The target was a bacterial methyltransferase, with the sequence: MFRRVWDWLAPGGDFVFSCEHPVFTAEGSQEWYPGPGGAPLHWPVDRYFTEGRRTARFLGCDVVKYHHTLTTYVQTLLETGFVLKALVEPKPDPRLMDVPGMADELRRPMMLLLSAHKPE

The starting binder was an antibody Fv, with heavy and light chains: VH: EVQLVESGGGLVQPGGSLRLSCAASGFTLRNYIMHWVRQAPGKGLEWVASILSGSFYMSYADSVKGRFTISADTSKNTAYLQMNSLRAEDTAVYYCARDDHEHGGEGIFTGSMAYWGQGTLVTVSS VL: DIQMTQSPSSLSASVGDRVTITCRASQSVSSNLAWYQQKPGKAPKLLIYSFNNLQSGVPSRFSGSRSGTDFTLTISSLQPEDFATYYCQQFDIVTMTYTFGQGTKVEIK

A model of the two together, with the target as the first chain:
Amino acid sequence: MFRRVWDWLAPGGDFVFSCEHPVFTAEGSQEWYPGPGGAPLHWPVDRYFTEGRRTARFLGCDVVKYHHTLTTYVQTLLETGFVLKALVEPKPDPRLMDVPGMADELRRPMMLLLSAHKPE
Amino acid sequence: EVQLVESGGGLVQPGGSLRLSCAASGFTLRNYIMHWVRQAPGKGLEWVASILSGSFYMSYADSVKGRFTISADTSKNTAYLQMNSLRAEDTAVYYCARDDHEHGGEGIFTGSMAYWGQGTLVTVSS
Amino acid sequence: DIQMTQSPSSLSASVGDRVTITCRASQSVSSNLAWYQQKPGKAPKLLIYSFNNLQSGVPSRFSGSRSGTDFTLTISSLQPEDFATYYCQQFDIVTMTYTFGQGTKVEIK
Repeated sequence: MFRRVWDWLAPGGDFVFSCEHPVFTAEGSQEWYPGPGGAPLHWPVDRYFTEGRRTARFLGCDVVKYHHTLTTYVQTLLETGFVLKALVEPKPDPRLMDVPGMADELRRPMMLLLSAHKPE
Repeated sequence: EVQLVESGGGLVQPGGSLRLSCAASGFTLRNYIMHWVRQAPGKGLEWVASILSGSFYMSYADSVKGRFTISADTSKNTAYLQMNSLRAEDTAVYYCARDDHEHGGEGIFTGSMAYWGQGTLVTVSS
Repeated sequence: DIQMTQSPSSLSASVGDRVTITCRASQSVSSNLAWYQQKPGKAPKLLIYSFNNLQSGVPSRFSGSRSGTDFTLTISSLQPEDFATYYCQQFDIVTMTYTFGQGTKVEIK
């Protein structure tokens, strides 16, 4: 909760909030929509404005995750009193494109980073 | 208790290759950013590479880009640094370090490295 | 490309002295700056994160501050266990890169 960070962060300080990207979490399975032969065709985005619980498959187990919209993250930060300093959607270094699977990471964002500043 | 144990260092000739391991315990490696930081004898700290384990998100210092590859095996709770085309200037103690905040969901981090291993020495000598 | 320049590179001090170490960024940066202590033969130890937040278990004689692009580590009353080398480290969220300063060695006078 951003209110808790507000209370411990000294005035003038910065922090980074990280989360899984709303594009990554919206549908919930966290799997590519399969094309012919099982190849990754598209990353599904569905139920985007239905915030809340999702179930994803990880290492053979169901994992509970949560989905929030970009608006919820950014507006909650702002309404707490923080100044947004940066919004970053991390992407692979283009020089590493020959690593297996790396090209697919350019097809949708996985993470969202928000840099926030507590005013003096 | 969080512990990081590096291994795989040793003597190697220029142009050679070496793979370092960082065995993690007391936490699930998948949920954190892992780092490699090196220190040449008598010199300062130099960041080498970082990975969010279980993803393809990786970053590298310019000095090692294209030669070094960071990776992780979450089933073994271990991070790796594959070092190719080694040069004399790569001689250093290599530390494994962990970020201060979890990334598996919503997290707060400050870009600091709260936990460190004891390091493993890599010597690149003709 | 952000460069972090520490000053001084070394200093001599006595127990009880106030010690100040500065880390200057080459351009405007966030407050995502950490300070580390390293003793010979040991791994670095985190002291300060987010420029002025004290890591758990670190004595209150350590403090951090910022003025513009200058970040400062202060030891209010130097103790025998504080003779070590100190590093600053910046995280650049835009490039997702980490940069250490060159280090400051604090020695017994």

The site centered on a target strand running from G12 to E20. Heavy CDR-H3 paired with its backbone at V16 and S18, and the light chain met it around D14. Heavy CDR-H2 covered target P90, M102, E105 and M111. Residues are numbered sequentially along each chain, not by an antibody scheme. All structures and effects here were predicted, and none rests on a binding measurement. Each mutant was made from and compared with the baseline, the best design up to that point.

## Mutant 1: light I93V

Light I93V was computed to be neutral and was not kept. In CDR-L3, the isoleucine had rested on target V16, V88, L113 and S115, a largely nonpolar strand surface. The shorter valine retained V16 and S115, suggesting that the rest of this packing was dispensable.

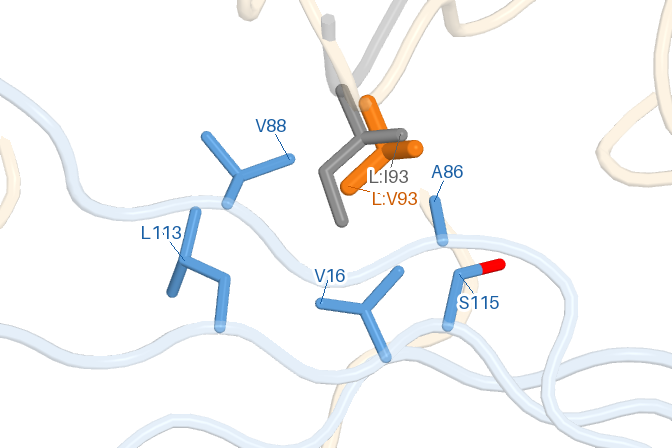
Light I93V beside target V16, V88, L113 and S115, with the old side chain in gray, the new one in orange and target residues in blue. Throughout, dashed lines are the polar contacts of just the one model drawn; the discussion ignores those that don't recur across predictions.

## Mutant 2: heavy G54K

The computed effect of heavy G54K was negligible, and the baseline stood. This CDR-H2 glycine had made no consistent contact. Lysine formed a salt bridge with target E20 but also came near target K65, so attraction and repulsion may have canceled.

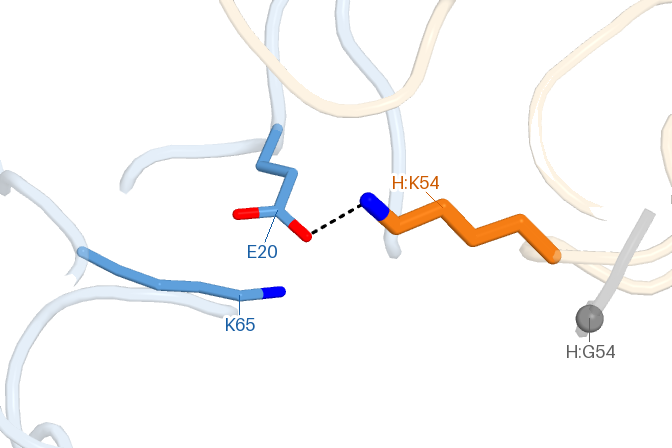
Heavy G54K with target E20 and K65.

## Mutant 3: heavy S55Y/H103Y, light I93V

Heavy S55Y/H103Y with light I93V was computed to be favorable and became the baseline. In CDR-H2, S55 had only grazed target M110, whereas Y55 hydrogen-bonded to target E20 and lay against E20, M110 and M111. In CDR-H3, H103 had brushed target S18, whereas Y103 packed against S18 and M111. Light V93 held target V16 and L113.

Tyrosine suits such a mixed surface, offering a ring to methionines and a hydroxyl to a carboxylate. Since I93V alone had been neutral, the tyrosines were the likelier source of the gain, though this mutant could not separate them.

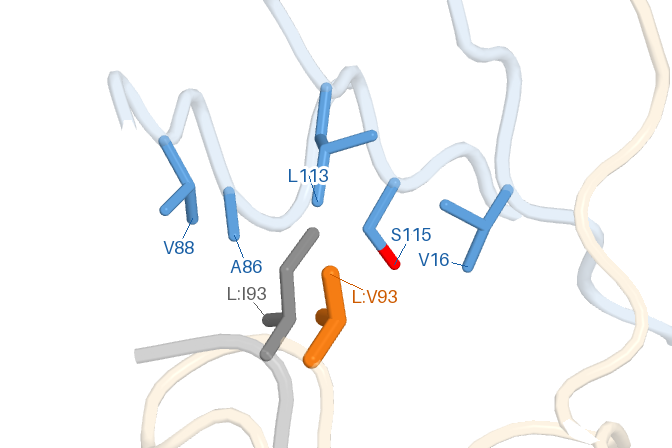
Light I93V, one mutation of this mutant, with target V16, V88, L113 and S115.

## Mutant 4: heavy Y55H

Heavy Y55H was computed to be unfavorable and was discarded. Histidine kept the contact with target M110 but lost M111, along with both the packing and the hydrogen bond at E20. Its smaller ring probably could not span the methionines and the glutamate. This single change supported a real contribution from Y55.

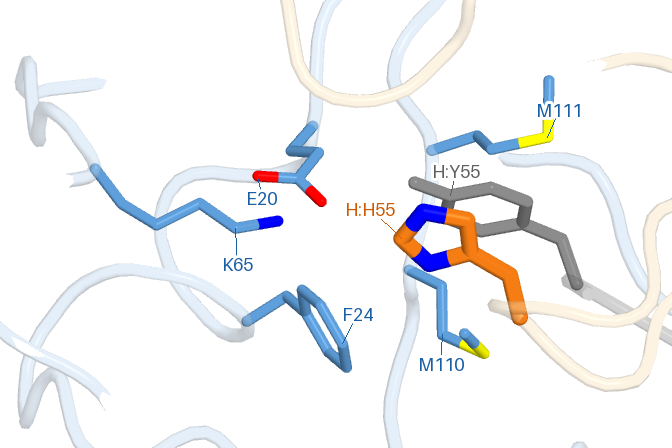
Heavy Y55H with target E20, M110 and M111.

## Mutant 5: heavy G54I/Y55D/G105V

The combination heavy G54I/Y55D/G105V was also computed to be unfavorable, leaving the baseline in place. D55 retained only target M110, and its negative charge would be a poor match for nearby E20. I54 skimmed target M110 as glycine had, and V105 in CDR-H3 only skimmed target S18, on which heavy Y103 no longer packed. Removal of Y55 was a plausible cause, given mutant 4, but the glycine replacements may have contributed.

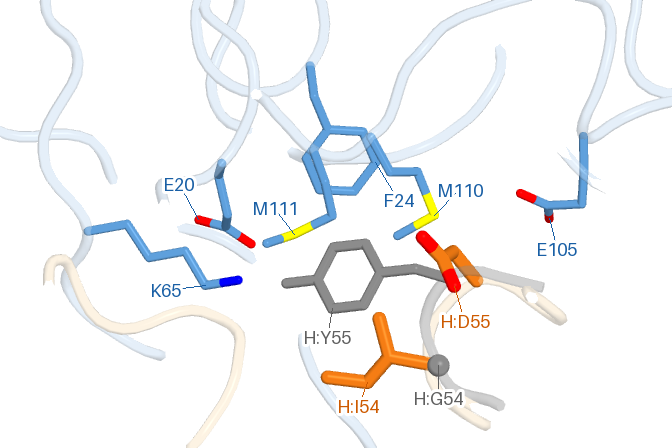
Heavy Y55D and G54I with target E20, K65, M110 and M111.

## Mutant 6: light S30A/N53D/M96L

Light S30A/N53D/M96L made no appreciable computed difference and was not adopted. A30 in CDR-L1 loosened the contact with target D14, and D53 in CDR-L2 loosened that with target W8. In CDR-L3, leucine traded the methionine's contact with target L113 for one with P90. These contacts appeared adaptable, although opposing effects could have been hidden.

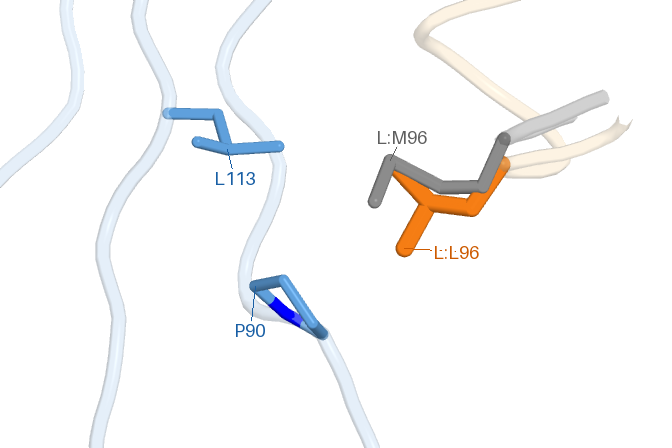
Light M96L with target P90 and L113.

## Mutant 7: heavy T28Y/Y103L, light S30H

Heavy T28Y/Y103L with light S30H was computed to be neutral, so the baseline remained. Heavy position 28, in CDR-H1, had no stable contact with either side chain. Heavy L103 largely gave up the tyrosine's packing on target S18 and M111. Light H30 left target D14, packed against K85 and hydrogen-bonded to S115. Either heavy Y103 mattered little, or the histidine compensated for its loss.

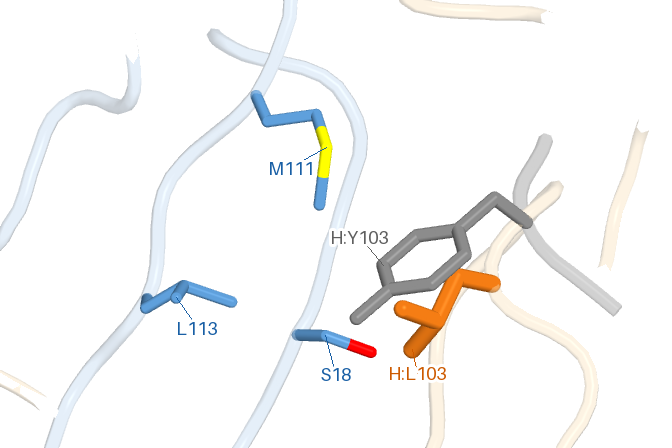
Heavy Y103L with target S18, M111 and L113.

## Mutant 8: heavy I108A

Truncation by heavy I108A was computed to be neutral and was not retained. This CDR-H3 isoleucine had touched target M1 and F15, and alanine kept F15. Light Y49 gained target W8 and light S50 bonded to the D14 backbone, while light R66 lost a salt bridge to D14 and light V93 lost L113. A large side chain seemed unnecessary here, perhaps because the light chain readjusted.

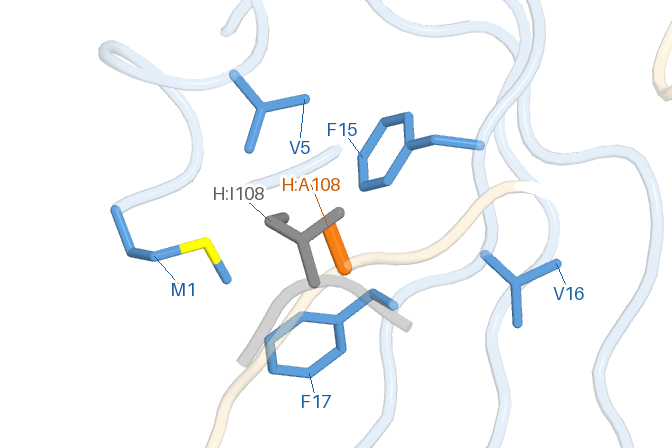
Heavy I108A with target M1, V5, F15 and F17.

## Mutant 9: heavy F56S

No clear computed change followed heavy F56S, and it was set aside. The CDR-H2 phenylalanine had covered target M102, E105 and M110, while serine reached only E105. The contacts did not explain why losing the methionine packing cost so little.

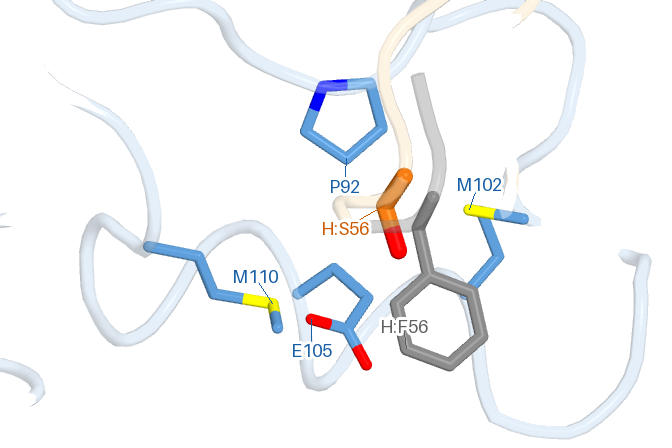
Heavy F56S with target M102, E105 and M110.

## Mutant 10: light N52S

Light N52S was computed to be neutral and was not kept. Neither small polar residue at this CDR-L2 position engaged the target consistently, which fitted a location outside the main interface.

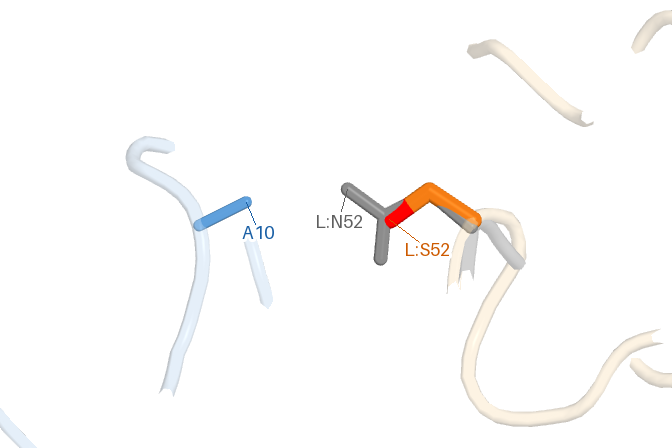
Light N52S near target A10, with the old binder superimposed on the new pose.

## Mutant 11: light N52R

Light N52R likewise had no evident computed effect, and the baseline was unchanged. Unlike asparagine, the long arginine reached target A10. It found no charged partner, however, and this peripheral contact apparently added little.

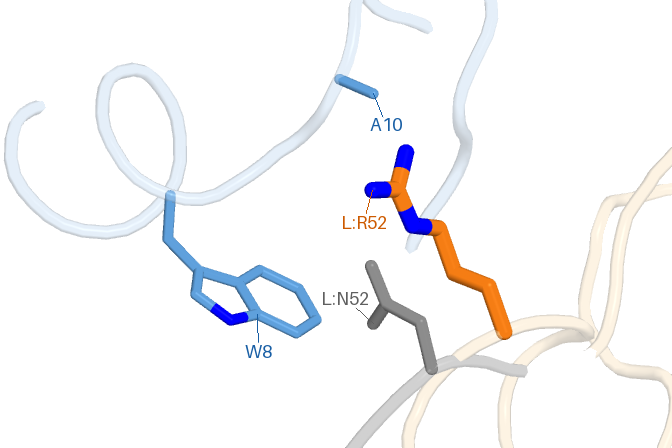
Light N52R with target W8 and A10.

## Mutant 12: heavy F56Y

Heavy F56Y was computed to be neutral and was not carried forward. Tyrosine reproduced the phenylalanine's packing on target M102, E105 and M110, and its hydroxyl gained no hydrogen bond. Together with F56S, this suggested that the position was permissive on this baseline.

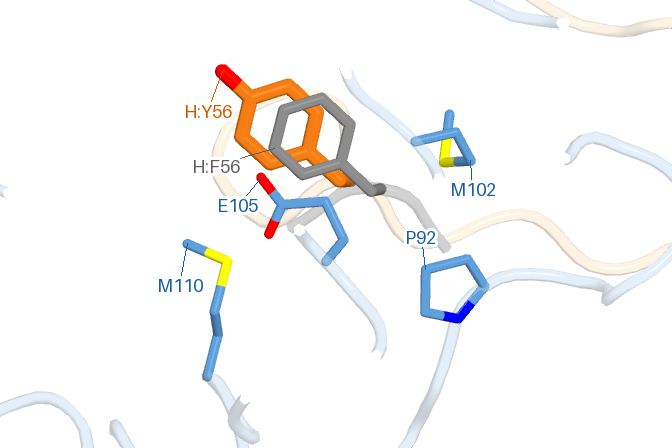
Heavy F56Y with target M102, E105 and M110.

## Mutant 13: heavy G54K

On the current baseline, heavy G54K was computed to be favorable and was adopted. Like the glycine, the lysine hardly touched target M110, and the E20 salt bridge of mutant 2 did not appear. The gains lay further along CDR-H2: heavy F56 formed a backbone-to-backbone hydrogen bond with target D93, and heavy M58 packed against that residue.

Replacing a flexible glycine may have settled the loop against the target. The effect evidently depended on context, since the same mutation had been neutral before heavy Y55 and the other changes of mutant 3 were present.

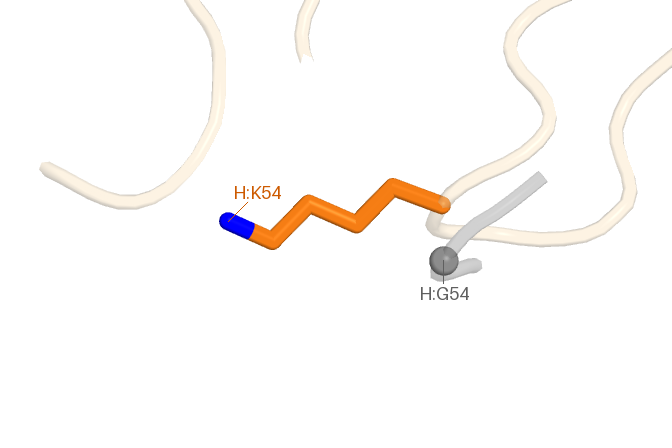
Heavy G54K, with no target residue near enough to be drawn.

## Mutant 14: heavy F109V

Heavy F109V was computed to be favorable and gave the next baseline. Both residues at this CDR-H3 position packed on target V16 and hydrogen-bonded to it through the backbone. Elsewhere, light S31 gained a hydrogen bond to target D14, and heavy H101 lost one to S18. The contacts alone did not account for the improvement, but β-branched valine favors an extended backbone and may have suited the pairing with the target strand.

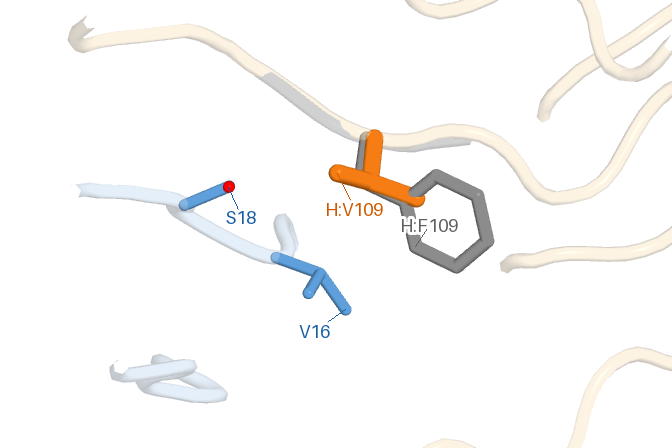
Heavy F109V with target V16 and S18.

## Mutant 15: heavy M58G

The computed effect of heavy M58G was neutral, and methionine was retained. It had packed from CDR-H2 against target D93 and L96, whereas glycine only grazed D93. Heavy F56 also lost target P92. Side-chain packing in this area again seemed to count for little.

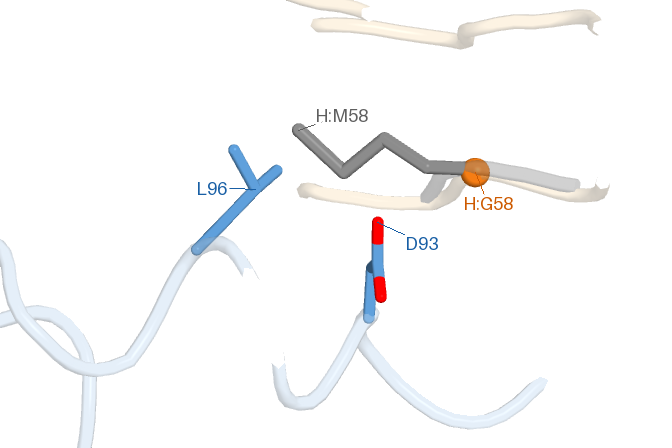
Heavy M58G with target D93 and L96.

## Mutant 16: heavy F56Y/G107F, light S31L

Heavy F56Y/G107F with light S31L was computed to be unfavorable and was dropped. Heavy Y56 lost target P92 and the backbone bond to D93. Heavy F107 kept the glycine's backbone bond to target S18 and added packing there, while heavy Y103 lost that contact.

Light L31 packed on target G13 and D14 but made none of the serine's hydrogen bonds to D14, and light R66 lost its salt bridge to the same residue. Stripping polar partners from an aspartate was a plausible penalty, though no single mutation could be blamed.

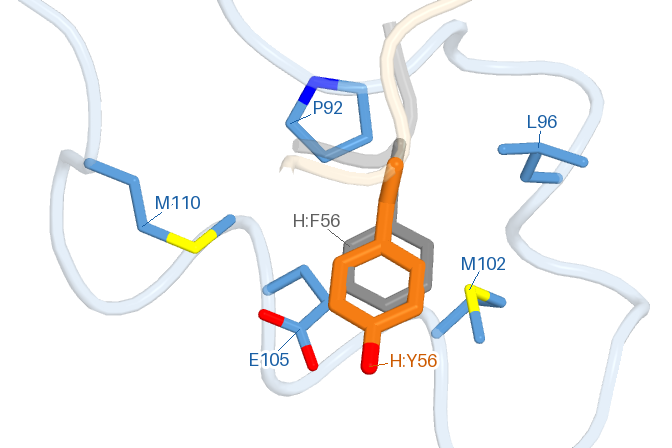
Heavy F56Y with target P92, M102, E105 and M110.

## Final design

The best design was mutant 14, carrying heavy G54K/S55Y/H103Y/F109V and light I93V. It was computed to be far more favorable than the start, with a confidently predicted interface.

Its sequences were: VH: EVQLVESGGGLVQPGGSLRLSCAASGFTLRNYIMHWVRQAPGKGLEWVASILSKYFYMSYADSVKGRFTISADTSKNTAYLQMNSLRAEDTAVYYCARDDHEYGGEGIVTGSMAYWGQGTLVTVSS VL: DIQMTQSPSSLSASVGDRVTITCRASQSVSSNLAWYQQKPGKAPKLLIYSFNNLQSGVPSRFSGSRSGTDFTLTISSLQPEDFATYYCQQFDVVTMTYTFGQGTKVEIK

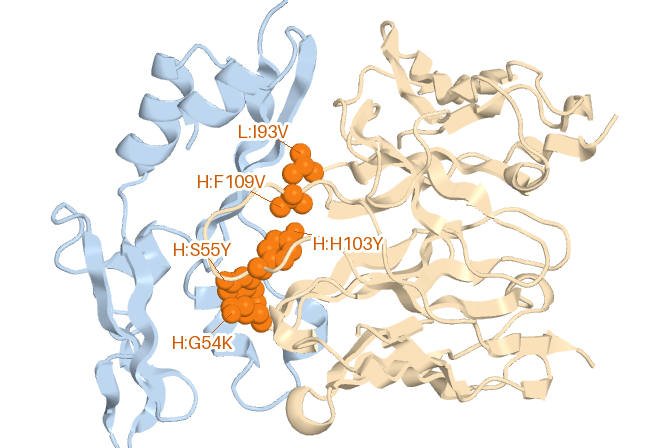
The final complex, with the target in pale blue, the binder in pale orange and side chains differing from the start as orange spheres.

## What the predictions favor

The predictions favored a CDR-H3 paired with the target strand, through backbone bonds from heavy G107 to S18 and heavy V109 to V16, with valine preferred over phenylalanine at 109. The clearest side-chain preference was tyrosine at heavy 55, bridging target E20, M110 and M111. Beside Y55, lysine was favored over glycine at heavy 54, probably through an indirect effect on the loop.

Target D14 was served by polar partners, light S31 and R66, and target V16 and L113 by an aliphatic residue at light 93. Heavy E106 packed on target F17 and hydrogen-bonded to Y73, but was never varied. Heavy 56, 58 and 108 and light 52 tolerated the single substitutions tried.

The predictions argued against histidine at heavy 55. Aspartate there, bulky residues at heavy 105 or 107, and leucine at light 31 also warranted caution, though each appeared only in an unfavorable combination.